The target is the endodeoxyribonuclease RusA, an enzyme that resolves Holliday junctions in DNA. The site combines an exposed strand near its N-terminus, a neighbouring helix and adjoining loops.

Target sequence: MGFKTYKYRLPFKPDTVNSHWIITSRGKALSKEGKQFRKDVQNYIKLYKIYRFVGEIKVRIKLFFKDKRKRDVDNYLKGILDSFNGILWNDDSQIYCLQVTKELSKDNFFEIEIEGTE

The binder is a nanobody, numbered sequentially along its chain.

Starting binder: QVQLQESGGGLVQAGGSLRLSCAASGNIFSKNSGGWYRQAPGKEREFVAGIRRDGDTLYADSVKGRFTISRDNAKNTVYLQMNSLKPEDTAVYYCAVLVVRRGEIIEIYDYWGQGTQVTVSS

Here is the predicted structure of the unmutated complex.
């Protein structure tokens, strides 16, 4: 317990808001792609003993893509944050600082760095 | 520095079984969580099964009840027993290990094997 910084490398392609949700007659719901992404991320985190942050946190996200397609970095935030909400932290309102960047790489994946208190 | 080698893939008829092995250098699986992932042609990599350092196991919904992950710490090897195989299980299967580096930042890294092909025909 105490002040900690954790960095996770998630070996999954970041899911864009455009593919993460679908519109149904009852409102917005997770798409097949969105459900798979969330399950993959959550199962990956559960392989490591979960450390849940309390209080204010700073979150840094790095997106890594294999290609140079034009991408708005903010389109990937909802899917990622929703995957960790209730798992690594209790509520997104704990985030007092959020940073996101993108890079070209050999593989599609993302990193998340969380700084705060357990 | 971590080396992982998968084996046990091949061609099998639907309903059949295969056992995948992942041998690692050193005592990596006794100290770290291990896992299996797969990637089918034209699809993104997906989680299949994992085993924590403490022995707890996790499974993707699509394989629960059909696949079993296990570990032999003496052989530094993680296994995936795949039963009741279906054509949709066709993929390259990758072994992975999550290693913790302690420093100013606590980092969780993954290392991957080269993969082994599993093909399930109808």
């Amino acid at each position: 317990m105490g002040f900690k910084t954790y960095k996770y490398r998630l070996p999954f392609k970041p899911d864009t808001v455009n593919s993460h949700w679908i519109i149904t007659s009852r409102g917005k719901a997770l798409s097949k792609e969105g459900k798979q992404f969330r399950k993959d991320v959550q199962n990956y985190i559960k392989l490591y003993k979960i450390y849940r942050f309390v209080g204010e946190i700073k979150v840094r996200i790095k997106l890594f893509f294999k290609d140079k397609r034009k991408r708005d970095v903010d389109n990937y935030l909802k899917g990622i944050l929703d995957s960790f909400n209730g798992i690594l932290w209790n509520d997104d309102s704990q985030i007092y600082c959020l940073q996101v960047t993108k890079e070209l790489s050999k593989d599609n994946f993302f990193e998340i760095e969380i700084e705060g208190t357990e | 520095q971590v080396q992982l080698q998968e084996s046990g893939g091949g061609l099998v008829q639907a309903g059949g079984s295969l056992r995948l092995s992942c041998a690692a250098s050193g005592n990596i699986f006794s100290k770290n969580s291990g896992g299996w992932y797969r990637q089918a042609p034209g699809k993104e990599r997906e989680f299949v099964a994992g085993i924590r350092r403490d022995g707890d196991t996790l499974y993707a919904d699509s394989v629960k009840g059909r696949f079993t992950i296990s570990r032999d710490n003496a052989k530094n090897t993680v296994y995936l027993q795949m039963n009741s195989l279906k054509p949709e299980d066709t993929a390259v299967y990758y072994c992975a290990v999550l290693v913790v580096r302690r420093g100013e930042i606590i980092e969780i890294y993954d290392y991957w094997g080269q993969g082994t092909q599993v093909t399930v025909s109808s």

All structures and outcomes here are computed, and none has been confirmed by experiment. Each mutant is made from, and compared with, the best design so far, called the incumbent.

## Mutant 1: CDR3

Is E107W + D110W predicted to bind more tightly than the starting design?

Result: No, predicted binding is weaker. Binder Trp107 rests against target Lys7, as glutamate did. Trp110 gives up a salt bridge to target Arg9 for packing on Pro11, Tyr44 and Leu47 and a hydrogen bond to Tyr44. The added bulk may not repay the lost charge pairing.

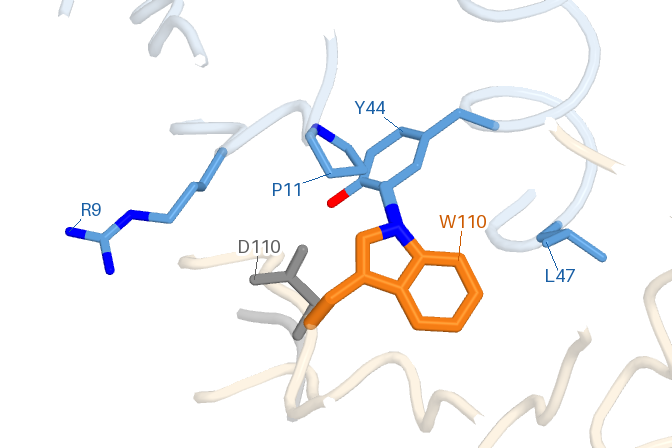
D110W beside target Arg9, Pro11, Tyr44 and Leu47, with the old side chain gray, the new one orange and target residues blue. Each close-up shows one of several predicted models, with close polar atoms joined by dashes; the description keeps to bonds found in a majority of the models.

## Mutant 2: CDR3

Is Y109E + D110A predicted to be better, worse or the same?

Result: Better, and it becomes the incumbent. Binder Tyr109 had no steady contact, whereas Glu109 takes over the salt bridge to target Arg9. Ala110 packs on target Tyr44 and hydrogen-bonds to it through its backbone, while binder Ile108 gains a backbone bond to Arg9. Moving the acid may let the neighbouring strands pair further.

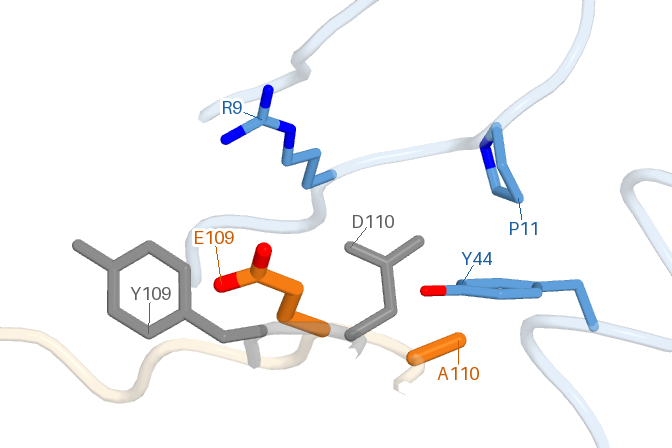
Y109E + D110A with target Arg9, Pro11 and Tyr44.

## Mutant 3: CDR2 and CDR3

Would L58Y + E109L be expected to bind less well than the incumbent?

Result: Yes, much less well. Binder Leu58 packed on target Lys46 and Leu47, but tyrosine keeps only Lys46. Leu109 cannot pair with target Arg9 and finds no steady partner. Either loss could contribute.

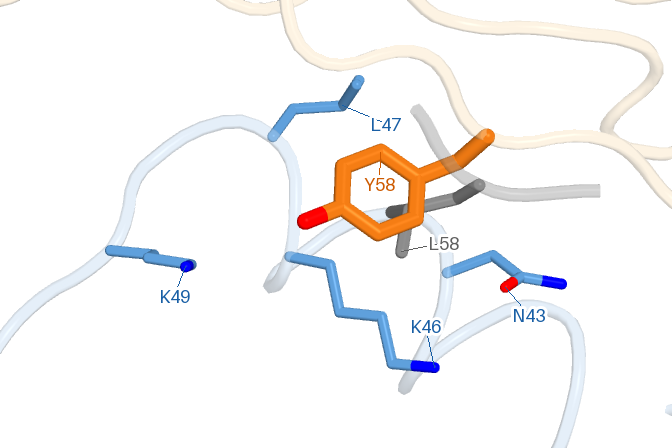
L58Y with target Asn43, Lys46, Leu47 and Lys49.

## Mutant 4: CDR3

Does I108V + A110G tighten predicted binding?

Result: No, it is far weaker. Binder Val108 keeps isoleucine's contacts, while Gly110 trades target Tyr44 for a backbone bond to Arg9. Binder Leu58 also leaves the target helix. Smaller side chains and glycine's flexibility may loosen the fit.

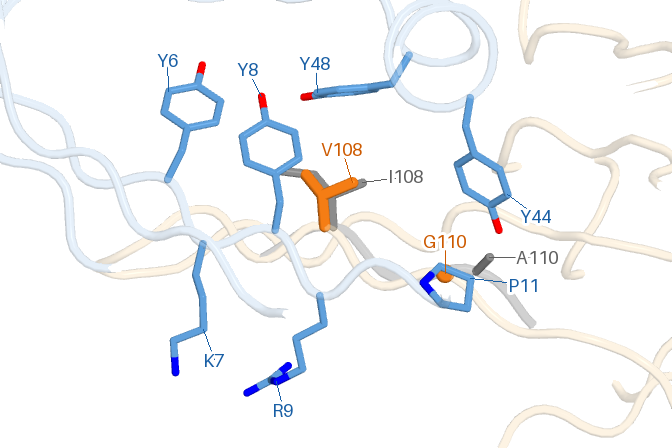
I108V + A110G with target Tyr8, Arg9, Tyr44 and Tyr48.

## Mutant 5: CDR1 and CDR3

Is the prediction for S33G + L98V better, worse or the same?

Result: Far worse, with no reliable bound arrangement. Binder Ser33 hydrogen-bonded to the backbone of target Leu47, and binder Leu98 packed against target Tyr44, Leu47 and Tyr48. Glycine has no hydroxyl and valine has less reach, so both may weaken the hold on this patch.

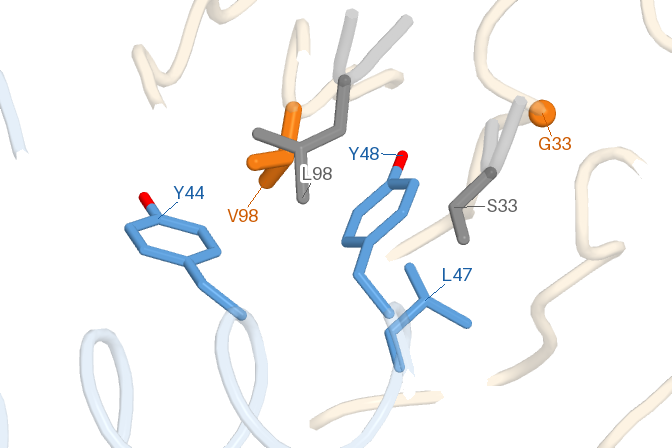
S33G + L98V with target Tyr44, Leu47 and Tyr48.

## Mutant 6: CDR3

Would L98I + R102W be expected to bind less well?

Result: No, about as well, and the incumbent stays. Binder Ile98 keeps target Tyr44 and Leu47 but loses Tyr48. Trp102 only grazes Tyr48, to which arginine hydrogen-bonded, so that bond appears dispensable.

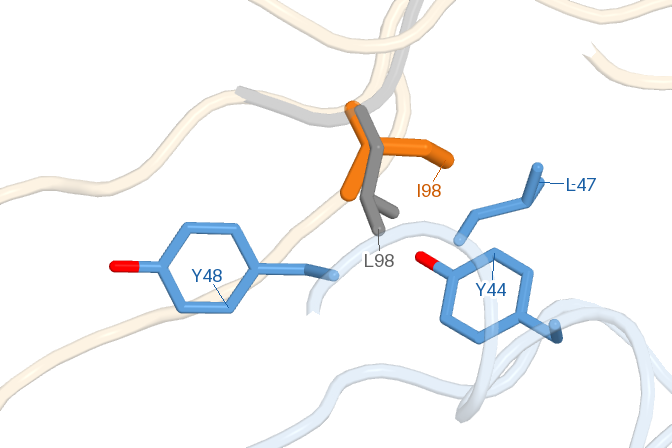
L98I with target Tyr44, Leu47 and Tyr48.

## Mutant 7: CDR2

Is R52E predicted to bind more tightly?

Result: No, far more weakly, and the model cannot place it confidently. Binder Arg52 hydrogen-bonded to the backbone of target Lys46 and lay against Leu47. Glutamate cannot donate a bond to a backbone carbonyl, and its negative charge probably suits the end of this helix poorly.

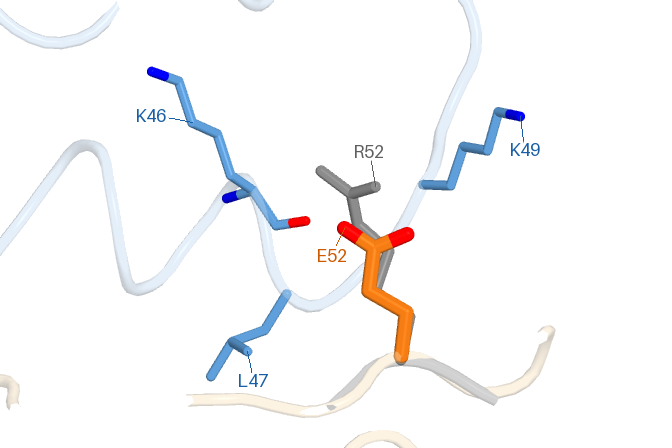
R52E laid onto the incumbent's pose, with target Lys46, Leu47 and Lys49.

## Mutant 8: CDR1

Is S33N predicted to be better, worse or the same?

Result: Far worse, with no dependable pose. Asparagine can donate a hydrogen bond, as binder Ser33 did to the backbone of target Leu47, but it is larger. The position seems to require serine's size and geometry.

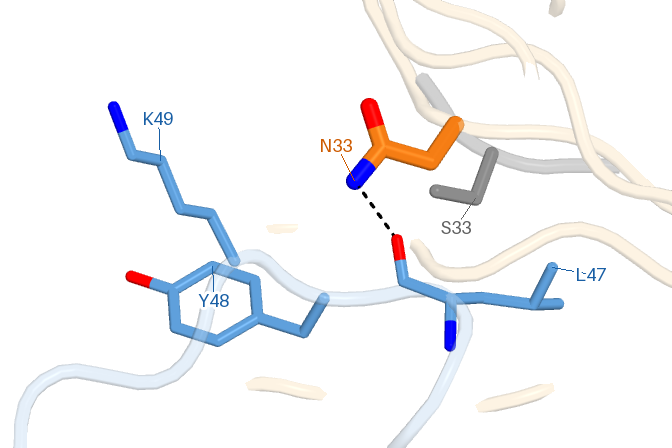
S33N with target Leu47, Tyr48 and Lys49.

## Mutant 9: CDR2 and CDR3

Would D54S + R102L be expected to bind less well?

Result: Yes, much less well, and its placement is uncertain. Binder Asp54 only brushed target Lys49, and binder Arg102's bond to target Tyr48 seemed expendable in mutant 6. These contacts do not explain so large a drop.

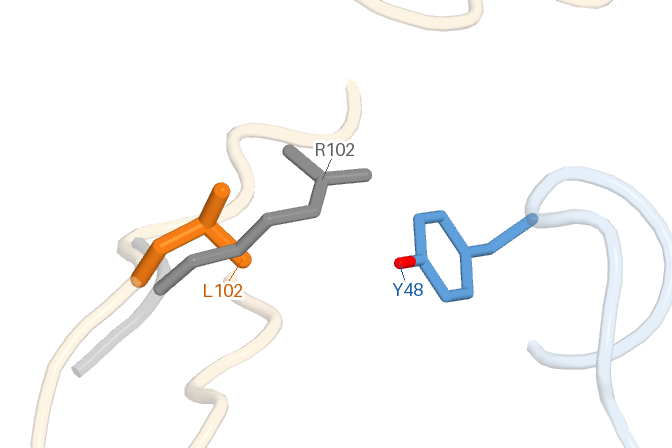
R102L with target Tyr48.

## Mutant 10: CDR2 and CDR3

Does R52W + E109W tighten predicted binding?

Result: No, it is far weaker, and no convincing complex emerges. The substitutions remove the arginine that bonded to the backbone of target Lys46 and the acid that paired with target Arg9. Bulky rings seem poor replacements for these charged groups.

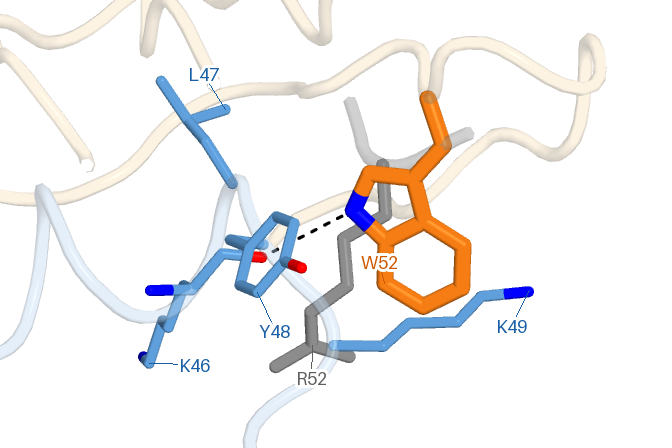
R52W with target Lys46, Leu47, Tyr48 and Lys49.

## Mutant 11: CDR3

Is the prediction for I108P better, worse or the same?

Result: Far worse. Binder Pro108 still packs on target Tyr8 and Tyr48 but loses isoleucine's backbone bonds to Lys7 and Arg9. Proline has no amide hydrogen and constrains the chain, which probably disrupts the strand pairing.

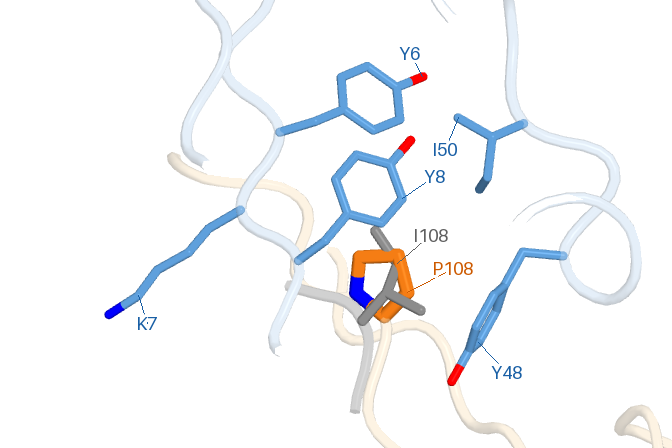
I108P with target Tyr6, Lys7, Tyr8 and Tyr48.

## Mutant 12: CDR3

Would I106Q be expected to bind less well?

Result: Yes, much less well. Binder Gln106 keeps the backbone bonds to target Thr5 and Lys7 and the packing on Tyr6, so the contacts offer no explanation. Isoleucine's hydrophobicity and preference for strands may matter.

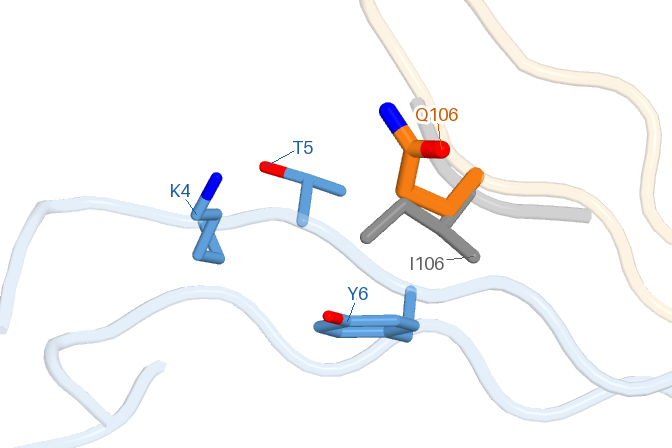
I106Q with target Lys4, Thr5 and Tyr6.

## Mutant 13: CDR3

Is I105T + I108F predicted to bind more tightly?

Result: Yes, and it becomes the incumbent. Binder Thr105 packs on target Thr5, as isoleucine did. Phe108 keeps the backbone bonds and adds target Tyr6 and Tyr51 to its partners Tyr8 and Tyr48. A ring plausibly fills this tyrosine cluster better, though neither substitution is tested alone.

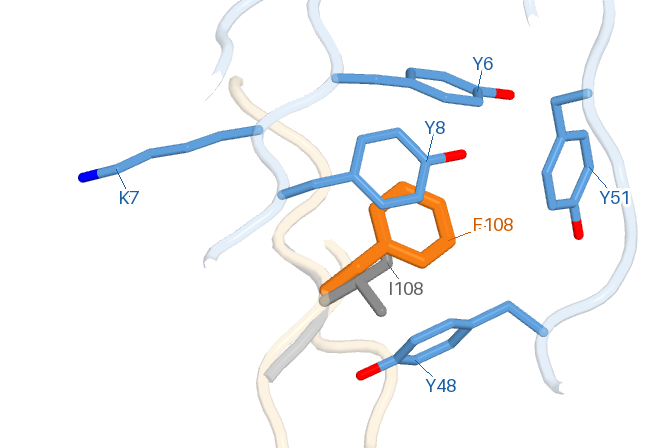
I108F with target Tyr6, Tyr8, Tyr48 and Tyr51.

## Mutant 14: CDR3

Is L98H predicted to be better, worse or the same?

Result: Better, and it is carried forward. Binder His98 touches the same target residues as leucine: Tyr44, Leu47 and Tyr48. In the binder's framework, Tyr37, Glu44 and Arg45 pick up contacts with target Tyr44, Lys13 and Pro11, respectively. A flat, polar ring may sit better between the tyrosines.

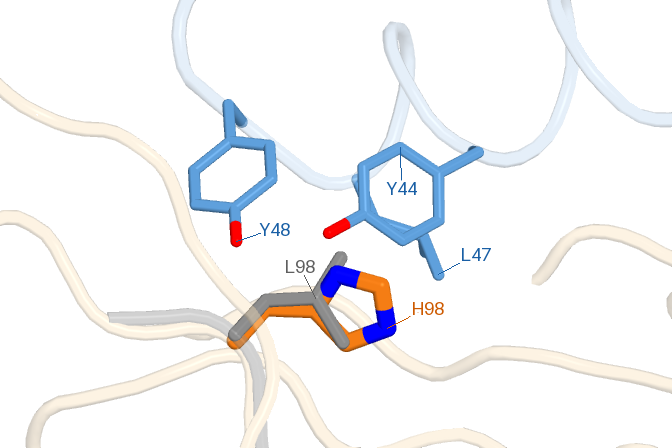
L98H with target Tyr44, Leu47 and Tyr48.

## Mutant 15: CDR2

Would L58A be expected to bind less well?

Result: No, about as well, and the incumbent stays. Binder Ala58 loses target Lys46 and Leu47 and merely skims Asn43. Binder Arg45 gains bonds to target Pro11 and Asp107. Either these compensate or the leucine contributes little.

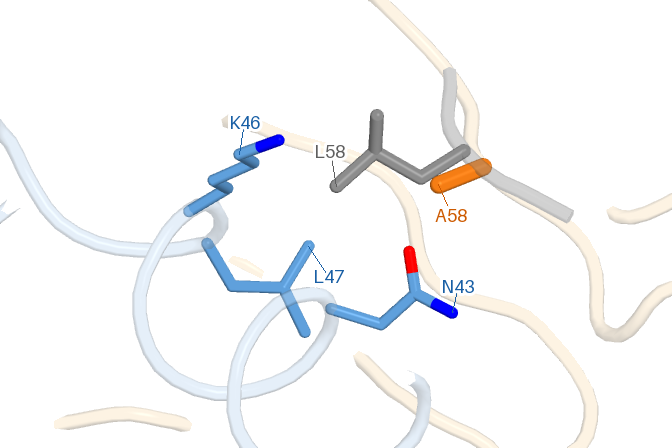
L58A with target Asn43, Lys46 and Leu47.

## Mutant 16: CDR3

Does H98L + F108P tighten predicted binding?

Result: No, it is far weaker, with no trustworthy pose. The first substitution undoes the gain of mutant 14. The second removes the ring from the target's tyrosine cluster and, judging by mutant 11, probably breaks the backbone bonds to target Lys7 and Arg9.

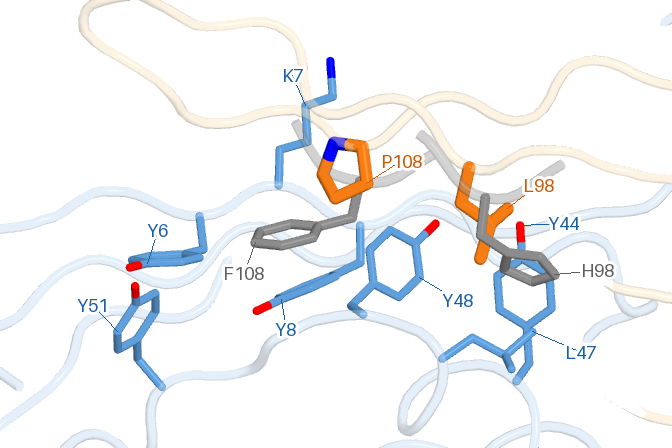
H98L + F108P with target Tyr6, Tyr8, Tyr44, Tyr48 and Tyr51.

## Mutant 17: CDR1

Is the prediction for S33V + G34T better, worse or the same?

Result: Worse. Binder Val33 packs on target Leu47 but lacks serine's hydrogen bond, and Thr34 loses glycine's faint touch on that residue. Binder Ala110 also leaves target Tyr44, and binder Glu46 comes close to the like-charged target Asp40. The interface may shift without the hydroxyl at position 33.

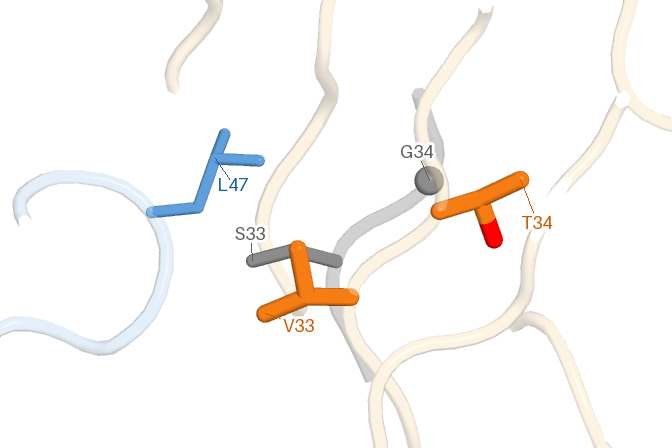
S33V + G34T with target Leu47.

## Mutant 18: CDR3

Would F108V + A110Q be expected to bind less well?

Result: Yes, less well. Binder Val108 loses target Tyr6, Tyr51 and the backbone bond to Arg9. Gln110 hydrogen-bonds to target Tyr44 and the Arg9 backbone, but binder Glu109 loses its salt bridge. The new bonds apparently do not cover these losses.

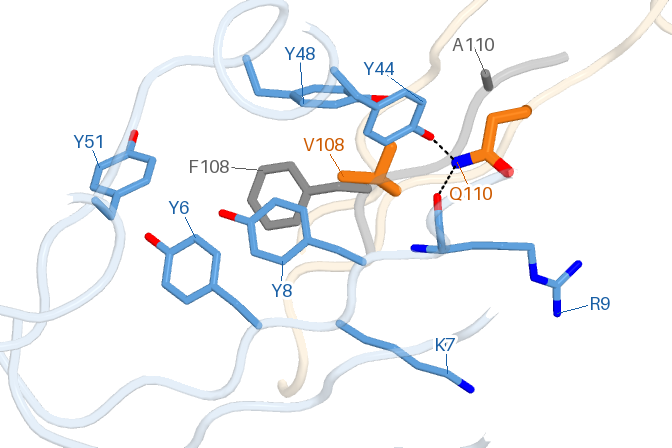
F108V + A110Q with target Tyr6, Arg9, Tyr44 and Tyr51.

## Mutant 19: CDR2 and CDR3

Is L58N + V100M predicted to bind more tightly?

Result: No, predicted binding is essentially unchanged, and the incumbent stays. Binder Asn58 exchanges packing on target Lys46 and Leu47 for hydrogen bonds to Asn43. Met100 loses valine's contact with target Tyr48. The effects may cancel, or both may be small.

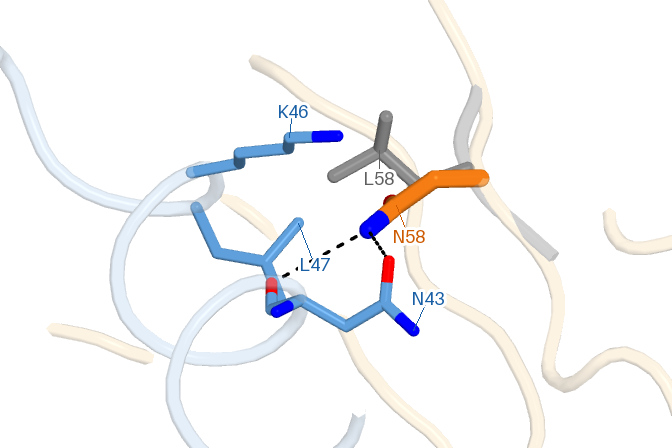
L58N with target Asn43, Lys46 and Leu47.

## What the target wants

The best design is mutant 14, carrying L98H + I105T + I108F + Y109E + D110A. It has a confidently modelled interface and is predicted to bind far better than the starting design.

Final binder: QVQLQESGGGLVQAGGSLRLSCAASGNIFSKNSGGWYRQAPGKEREFVAGIRRDGDTLYADSVKGRFTISRDNAKNTVYLQMNSLKPEDTAVYYCAVHVVRRGETIEFEAYWGQGTQVTVSS

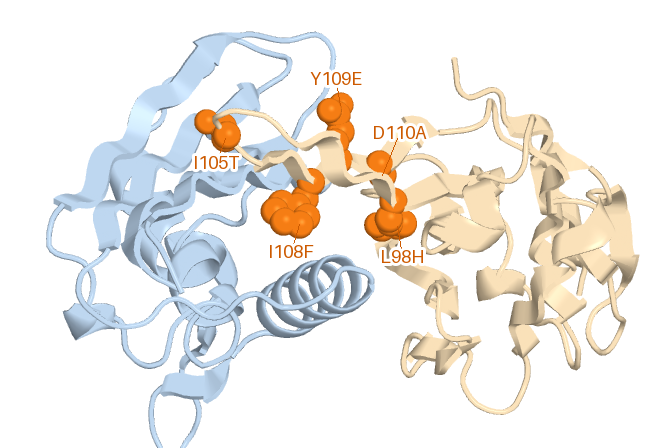
The final complex, with the target pale blue, the binder pale orange and the side chains that differ from the start as orange spheres.

The predictions favor a CDR3 that pairs, backbone to backbone, with the target strand from Thr5 to Arg9. Along it, the binder does best with isoleucine at 106, phenylalanine at 108 among the target's tyrosines, glutamate at 109 facing target Arg9, and alanine at 110 against target Tyr44. The support for the last three comes from paired substitutions.

Around target Lys46 to Tyr48, the predictions favor binder Ser33 and Arg52 as hydrogen-bond donors to the backbone, with His98 packing alongside. Binder position 58 is more tolerant, accepting alanine or, in one pairing, asparagine. Framework contacts, including binder Phe47 against target Asp40 and Asn43, complete the interface but are untested.

The predictions argue against proline at binder position 108, glutamine at 106, and replacing Ser33 or Arg52. Mutants that lose the salt bridge to target Arg9 also fare worse, even when they gain contacts elsewhere.